Designing a minibinder against a winged helix-turn-helix protein

The target is a winged helix-turn-helix domain-containing protein from Enterobacteriaceae.

Target sequence, possibly one domain of the protein: MSTISTDLIARIYAASELPLSNDELYREVQRETGMSDAELHELKEFGSDKTRTSGVKHKVRWFQHTLRQAGVIERVPEKRGVWRYS

Starting minibinder sequence: DPPIITIFPLGGGKLLVRVIEKNGKVYEIPVDYRKMSPEDIQIKIMATLRDTSDSDQDDVFDAVLAVIKQQ

Here is the predicted structure of the unmutated complex.
Amino acid sequence: MSTISTDLIARIYAASELPLSNDELYREVQRETGMSDAELHELKEFGSDKTRTSGVKHKVRWFQHTLRQAGVIERVPEKRGVWRYS
Amino acid sequence: DPPIITIFPLGGGKLLVRVIEKNGKVYEIPVDYRKMSPEDIQIKIMATLRDTSDSDQDDVFDAVLAVIKQQ
């Protein structure tokens, strides 16, 4: 299945009948890519010494941000952390 | 409940981002937007706030980007 890309994230939102939380987005990414929970939660170290977070979740969140800047998705009013295809 | 986000411009492209969660825990995130891309900033926010909700992290990122635009 597809690698994680901006196009994959856009397709997930476009195909969804309902707005998605970030947790729901991660599940859809797993479904589309075959990624395991271990791969989703694998921590990477970032330039600041002691900080660690998921490299996969970061990539997904960055592509989400890119799509929002492009107007492809929008935040659902009054629902924090929930987005929909525009 | 959303966190309390305060951003202190320090001059020279530097911000100090203070986040107070509803449980009272305080996080401080130094940001140098002349040296850090928006992606770098998002990474630092997610890493520093890793034990907070994704929604809180999104709010912080949005607030930081809004302040940078005002500079």

All structures and binding effects here come from computed models of the complex and their interfaces, not from measurements.

What does Asp56Tyr/Phe61Tyr do to the starting binder? It ranks worse. In the binder's second helix, Tyr56 rests against target Arg80 but cannot keep the aspartate's salt bridge, while Tyr61 adds a hydrogen bond to target His65. The lost charge pair may outweigh the new bond, though the two substitutions cannot be judged separately.

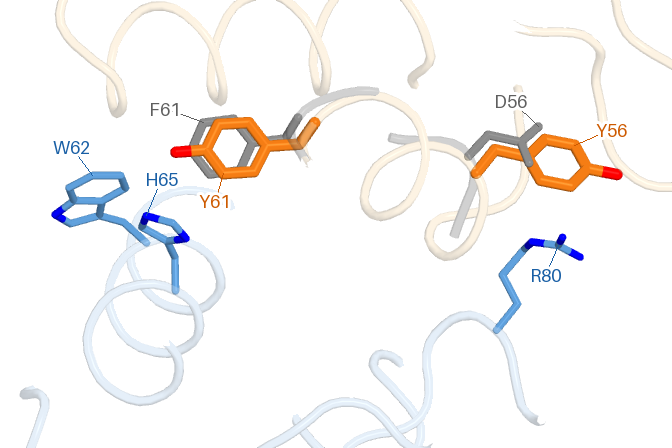
Asp56Tyr/Phe61Tyr near target Trp62, His65 and Arg80, with old side chains gray, new ones orange and target residues blue. Throughout, dashed lines are the polar contacts of just the one model drawn; the description keeps to bonds found in a majority of the models.

How does Asp58Glu, also in the second helix, compare with the start? It is predicted to bind more tightly and becomes the current lead. The side chain keeps its hydrogen bond to target Asn22 and trades a salt bridge with target Arg61 for packing and a hydrogen bond with target Trp83. The extra methylene probably gives the acid a more suitable reach.

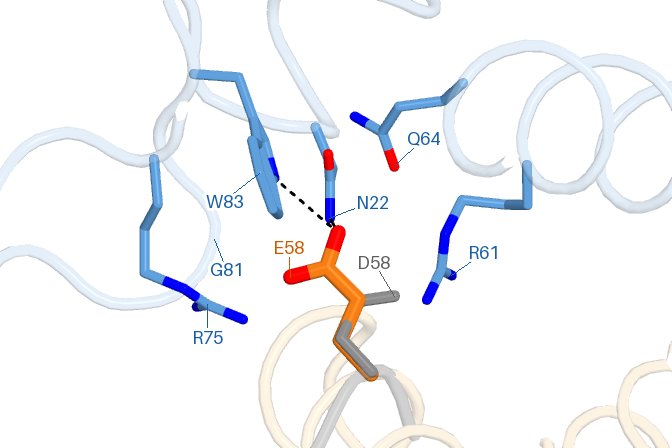
Asp58Glu with target Asn22, Arg61 and Trp83.

What happens when the current lead takes Asp56Glu/Glu58Asp? Predicted binding weakens. Binder Asp58 regains target Arg61 but loses target Asn22 and Trp83, and binder Glu56 only grazes target Arg80, where aspartate forms a salt bridge. Either substitution could be responsible, and both show that keeping a charge need not keep its contacts.

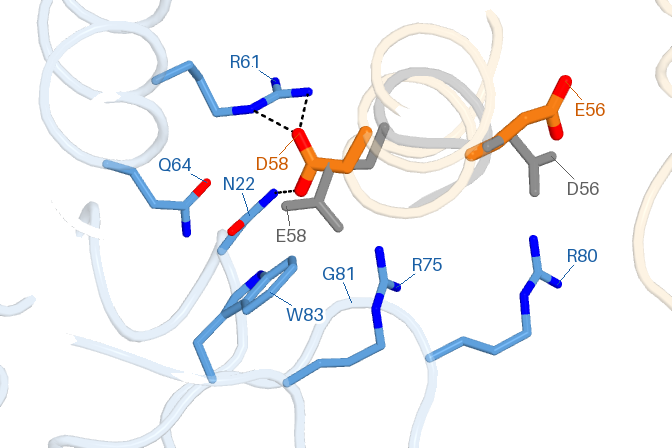
Asp56Glu/Glu58Asp with target Asn22, Arg61, Arg80 and Trp83.

How does Ala47Val fare in the binder's first helix? The design ranks worse. Valine extends alanine's contact with target Thr51 to Thr53, but contacts shift elsewhere: some appear, while packing against target Tyr26, Lys57 and Arg61 is reduced. The branched side chain may nudge the binder into a poorer fit.

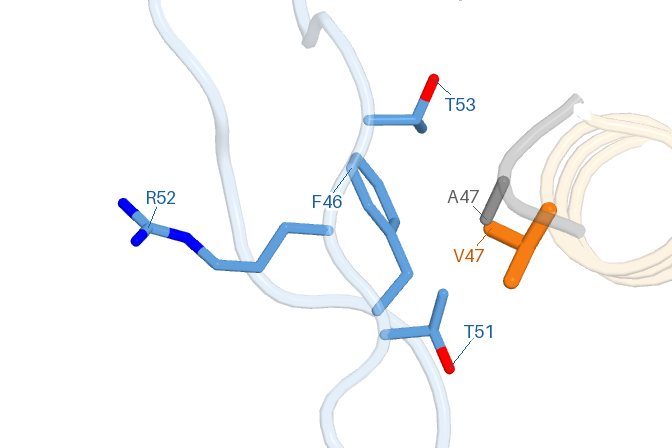
Ala47Val beside target Phe46, Thr51 and Thr53.

What comes of Glu39Leu/Asp62Glu? This pair is predicted to bind worse. In the binder's first helix, Leu39 still touches target Trp62 but loses the glutamate's hydrogen bond and packing with target His58. In the second, Glu62 keeps the salt bridge to target Arg68 but not to Arg75, and binder Glu58 also leaves target Trp83. Lost polar contacts at either site could explain the drop.

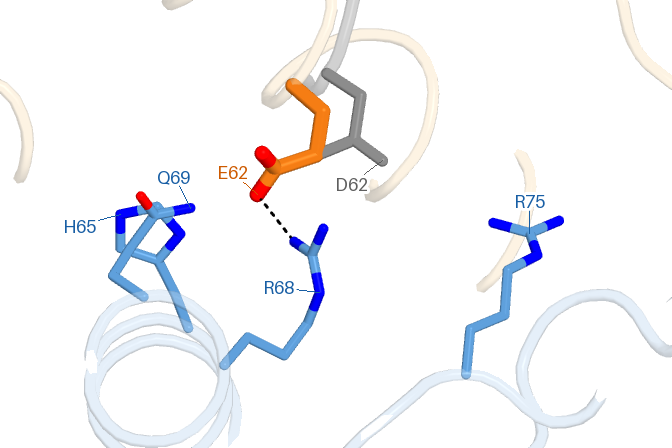
Asp62Glu with target His65, Arg68 and Arg75.

Does Lys44Asn change the ranking? It stays about the same, so the current lead keeps Lys44. This first-helix lysine only brushes target Asp49 and Thr51, and asparagine only brushes Thr51, which suggests a position on the margin of the interface.

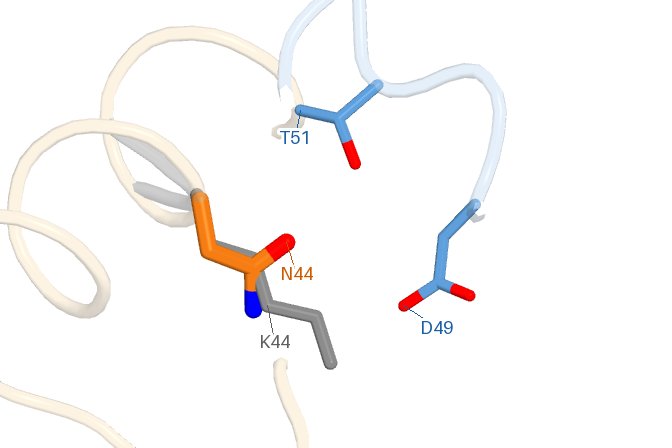
Lys44Asn near target Asp49 and Thr51.

Where does Gln42Phe/Asp54Glu rank? It ranks better, and both substitutions join Glu58 in the current lead. Binder Phe42 lies against target Arg61 and Trp62 as glutamine does, now offering them an aromatic face. Binder Glu54 keeps the aspartate's links to target Tyr26 and Arg61, adds a hydrogen bond to target Asn22, and no longer sits close to the like charge of target Asp23. Either change could help, and the gain comes even though binder Glu58 loses touch with target Trp83.

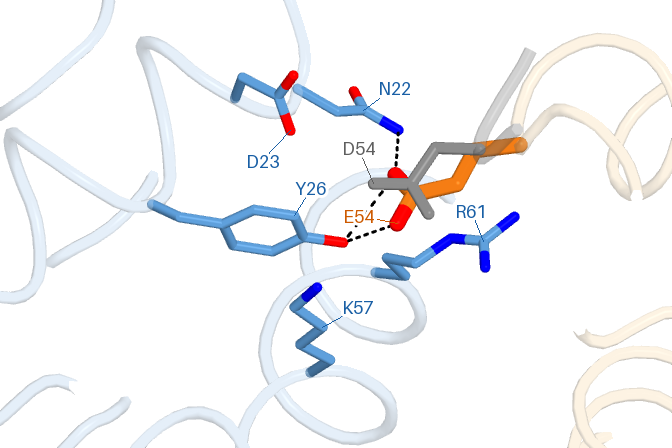
Asp54Glu among target Asn22, Asp23, Tyr26 and Arg61.

What is the effect of Met46Gln in the first helix? The design is predicted to bind more tightly, and Gln46 is carried forward. Methionine lies across target Lys57, His58 and Arg61; glutamine keeps the Arg61 contact and hydrogen bonds to His58. An amide plausibly suits these polar surroundings, although a salt bridge gained between binder Asp59 and target Arg75 may also contribute.

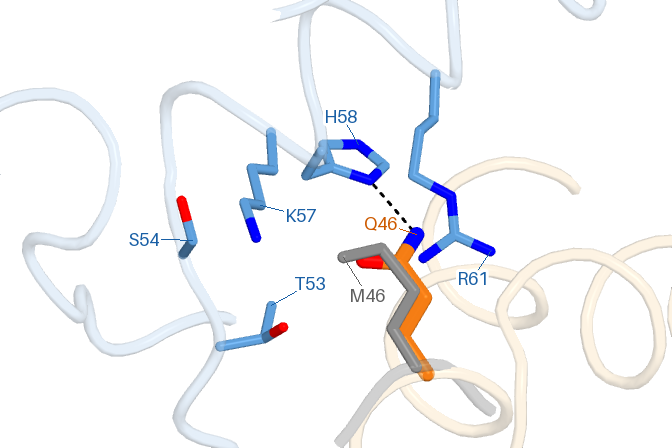
Met46Gln with target Lys57, His58 and Arg61.

How does the current lead respond to Ile43Ser, one helical turn away? It ranks far worse. Isoleucine fits against target Phe46, Thr51 and His58. Serine still touches Phe46 and hydrogen bonds to His58, but that bond apparently cannot replace the lost nonpolar bulk.

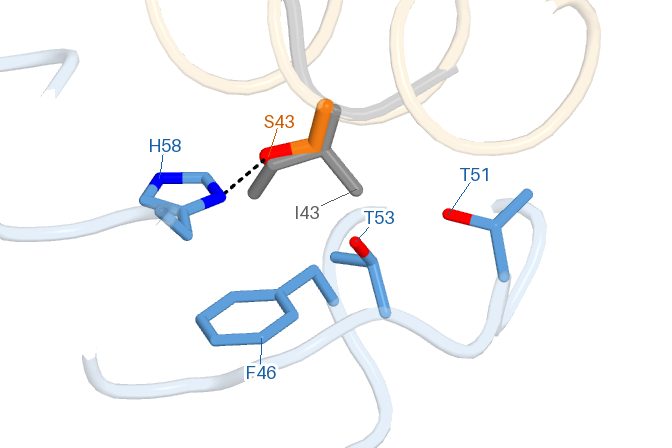
Ile43Ser beside target Phe46, Thr51 and His58.

What about Ile43Val at the same site? Predicted binding is essentially unchanged, and Ile43 stays. Valine reaches target Phe46, Thr51 and His58 just as isoleucine does, so this patch seems to need a branched hydrophobic side chain more than an exact size.

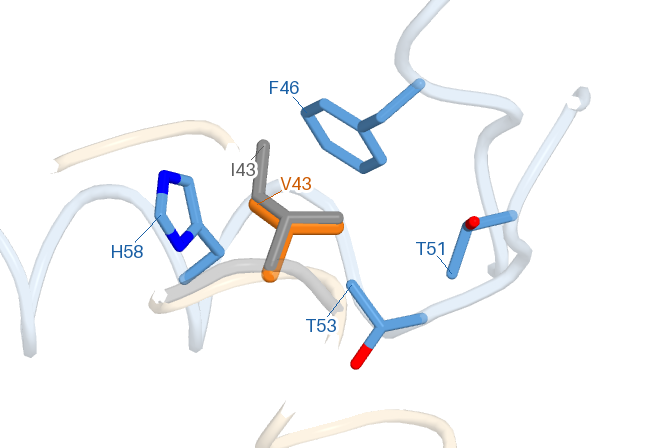
Ile43Val beside target Phe46, Thr51 and His58.

How does Pro2Arg/Gln46Leu compare? It ranks about level with the current lead and is not adopted. In a binder loop, Arg2 contacts target Arg80 more fully than proline does, but brings positive charge near both Arg80 and target Arg75. Binder Leu46 replaces the hydrogen bond to target His58 with packing and still touches target Arg61. The effects may be small, or they may cancel.

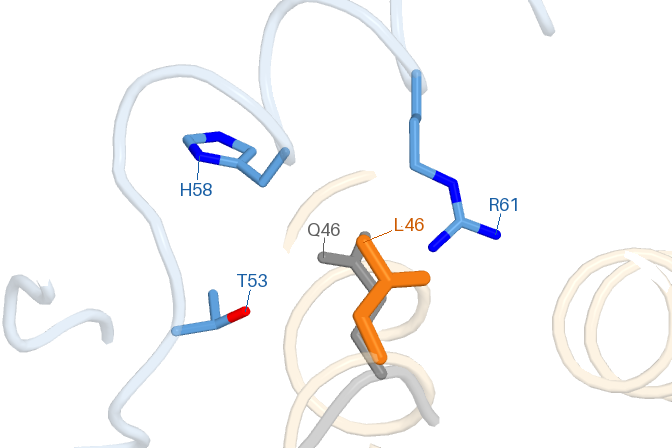
Gln46Leu with target Thr53, His58 and Arg61.

What does Glu58Asp do in a round of its own? The design is predicted to bind far more weakly. Aspartate gives up the hydrogen bond to target Asn22 and instead engages target Arg61 and His65, while binder Gln46 and Gln57 lose their contacts with Arg61. The shorter acid may gain its salt bridge at the expense of the network around that arginine.

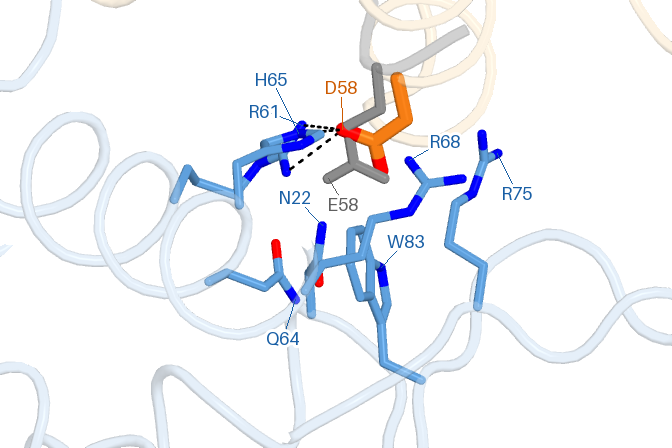
Glu58Asp among target Asn22, Arg61, His65 and Trp83.

How does Phe61His fare in the second helix? It ranks far worse. Phenylalanine rests on target Trp62 and His65, whereas histidine keeps only His65, and the backbone hydrogen bond between binder Glu54 and target Arg61 disappears. A smaller, more polar ring probably covers this aromatic surface poorly.

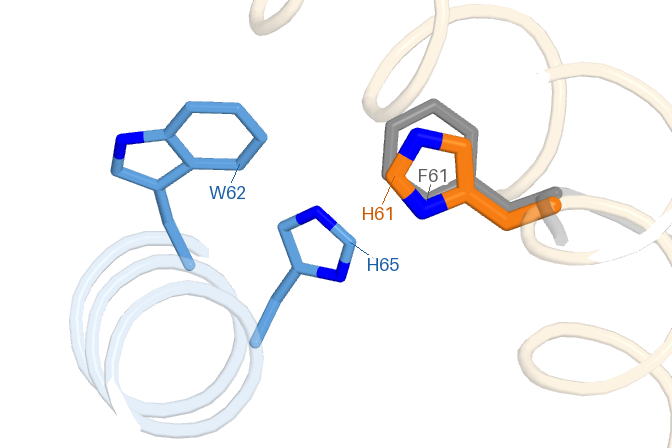
Phe61His next to target Trp62 and His65.

What follows from Glu39Val? Binding is predicted to be weaker. Valine keeps the contact with target Trp62 but, like leucine earlier, loses both the hydrogen bond and the packing with target His58. Nonpolar contact with the tryptophan alone seems a poor substitute.

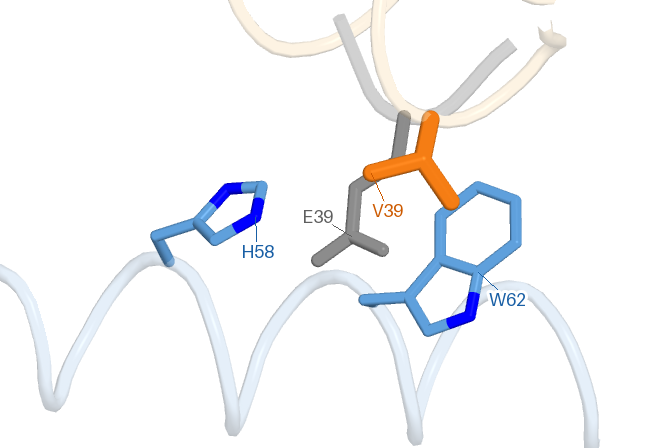
Glu39Val next to target His58 and Trp62.

Where does Glu54Ser/Asp56Ser leave the design? It ranks far worse. Binder Ser54 lacks the glutamate's bonds to target Asn22, Tyr26 and Arg61, and binder Ser56 finds no lasting contact in place of the salt bridge to target Arg80. Binder Glu58 also loses Asn22. Removing acids from a helix that faces arginines is the likely cause, though the share of each substitution is unknown.

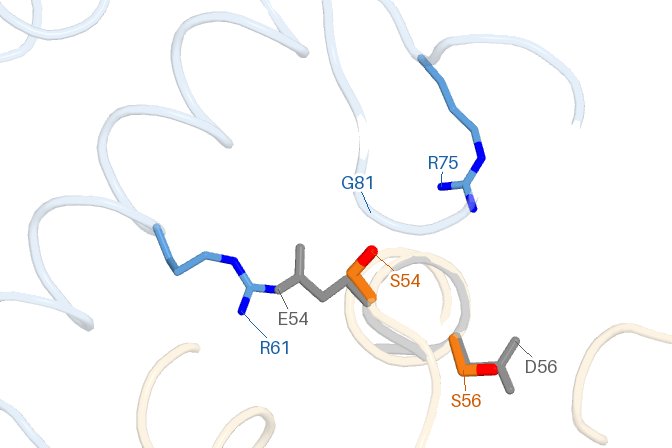
Glu54Ser/Asp56Ser near target Arg61, Arg75 and Gly81, with the old binder laid onto the new pose.

Does Pro2Tyr alter predicted binding? It makes no appreciable difference, and Pro2 remains. Proline only skims target Arg80 and tyrosine settles on no target residue, so this loop position appears to contribute little.

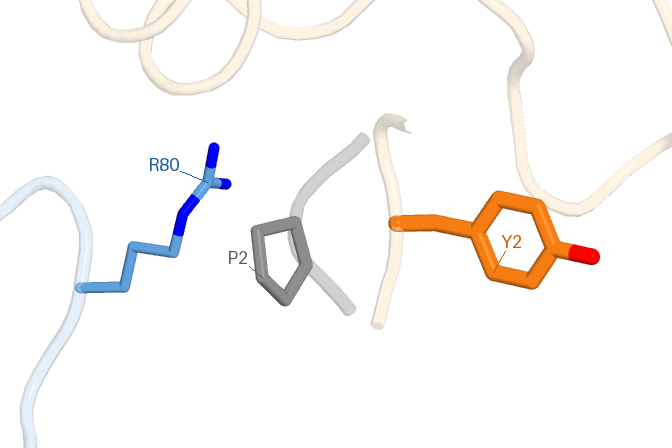
Pro2Tyr with target Arg80.

How does Glu39Tyr turn out? It is predicted to bind worse. Like glutamate, tyrosine hydrogen bonds to target His58 and touches both His58 and target Trp62, so its own contacts do not explain the result. Binder Gln46 does lose its bond to His58, and the missing negative charge, common to every replacement tried here, may also matter.

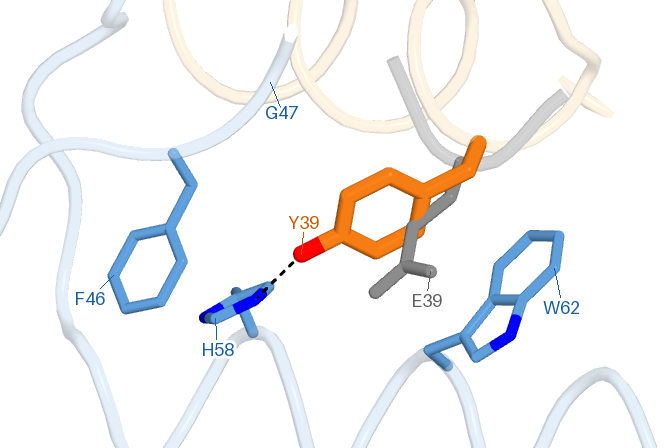
Glu39Tyr near target Phe46, His58 and Trp62.

What results from Phe42Gln/Ser55Ala? The ranking hardly moves, and the current lead stands. Binder Gln42 keeps target Trp62 but not Arg61, while binder Ala55 preserves the backbone hydrogen bond to target Arg80 and adds packing there. Contacts elsewhere are both gained and lost, so compensation is possible.

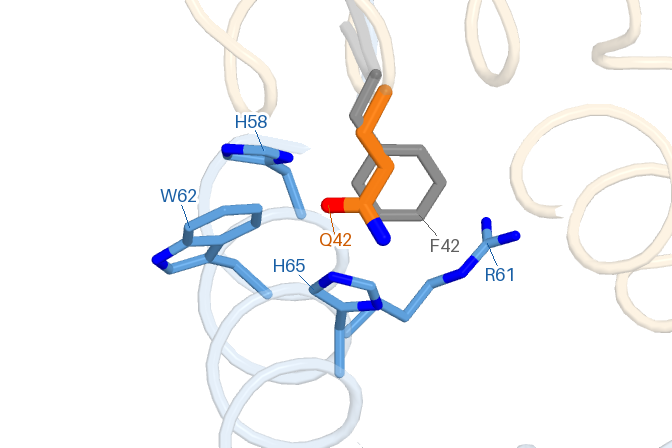
Phe42Gln with target Arg61 and Trp62.

What does Phe61Asn do? Predicted binding is far weaker. Asparagine loses the phenylalanine's contact with target Trp62 and scarcely reaches target His65, and binder Glu54 again loses its backbone hydrogen bond to target Arg61. As with histidine, the likely cost is the missing hydrophobic ring.

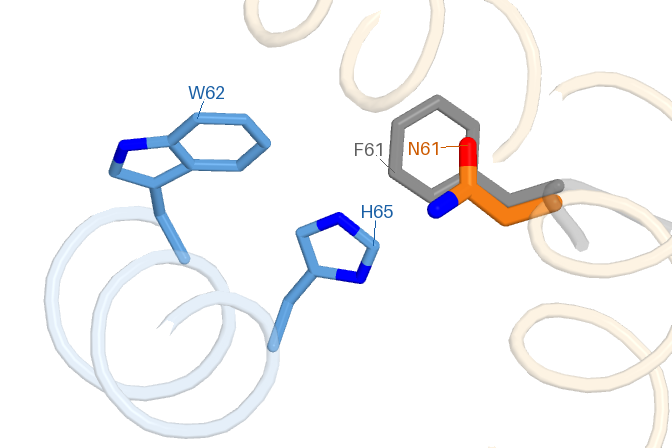
Phe61Asn next to target Trp62 and His65.

The best design overall carries Gln42Phe/Met46Gln/Asp54Glu/Asp58Glu. It ranks far better than the start, and its interface is predicted with confidence.

Final sequence: DPPIITIFPLGGGKLLVRVIEKNGKVYEIPVDYRKMSPEDIFIKIQATLRDTSESDQEDVFDAVLAVIKQQ

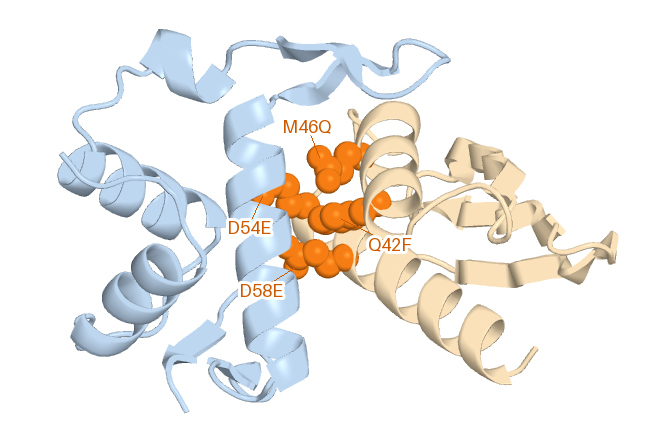
The whole final complex, with the target pale blue, the binder pale orange and the side chains of Gln42Phe/Met46Gln/Asp54Glu/Asp58Glu as orange spheres.

The predictions favor a binder whose acidic second helix faces the target's arginines, with side-chain length matched to each site. Glutamate is favored at binder position 58, where it reaches target Asn22. Glutamate at 54, meeting target Asn22, Tyr26 and Arg61, and aspartates at 56 and 62, meeting target Arg80 and Arg68, are supported only by paired substitutions. Binder Asp59, never varied, bridges to target Arg75 and Arg80.

They also favor hydrophobic anchors: phenylalanine at binder position 61 against target Trp62 and His65, and isoleucine or valine at 43 against target Phe46, Thr51 and His58. Binder Glu39 and Gln46 supply hydrogen bonds to target His58, and alanine does better than valine at binder position 47. Binder positions 2 and 44, and perhaps 42 and 55, appear more tolerant. The models disfavor making either anchor smaller and polar, shortening Glu58, replacing Glu39 with a hydrophobic or aromatic residue, and removing the acids at 54 and 56 together.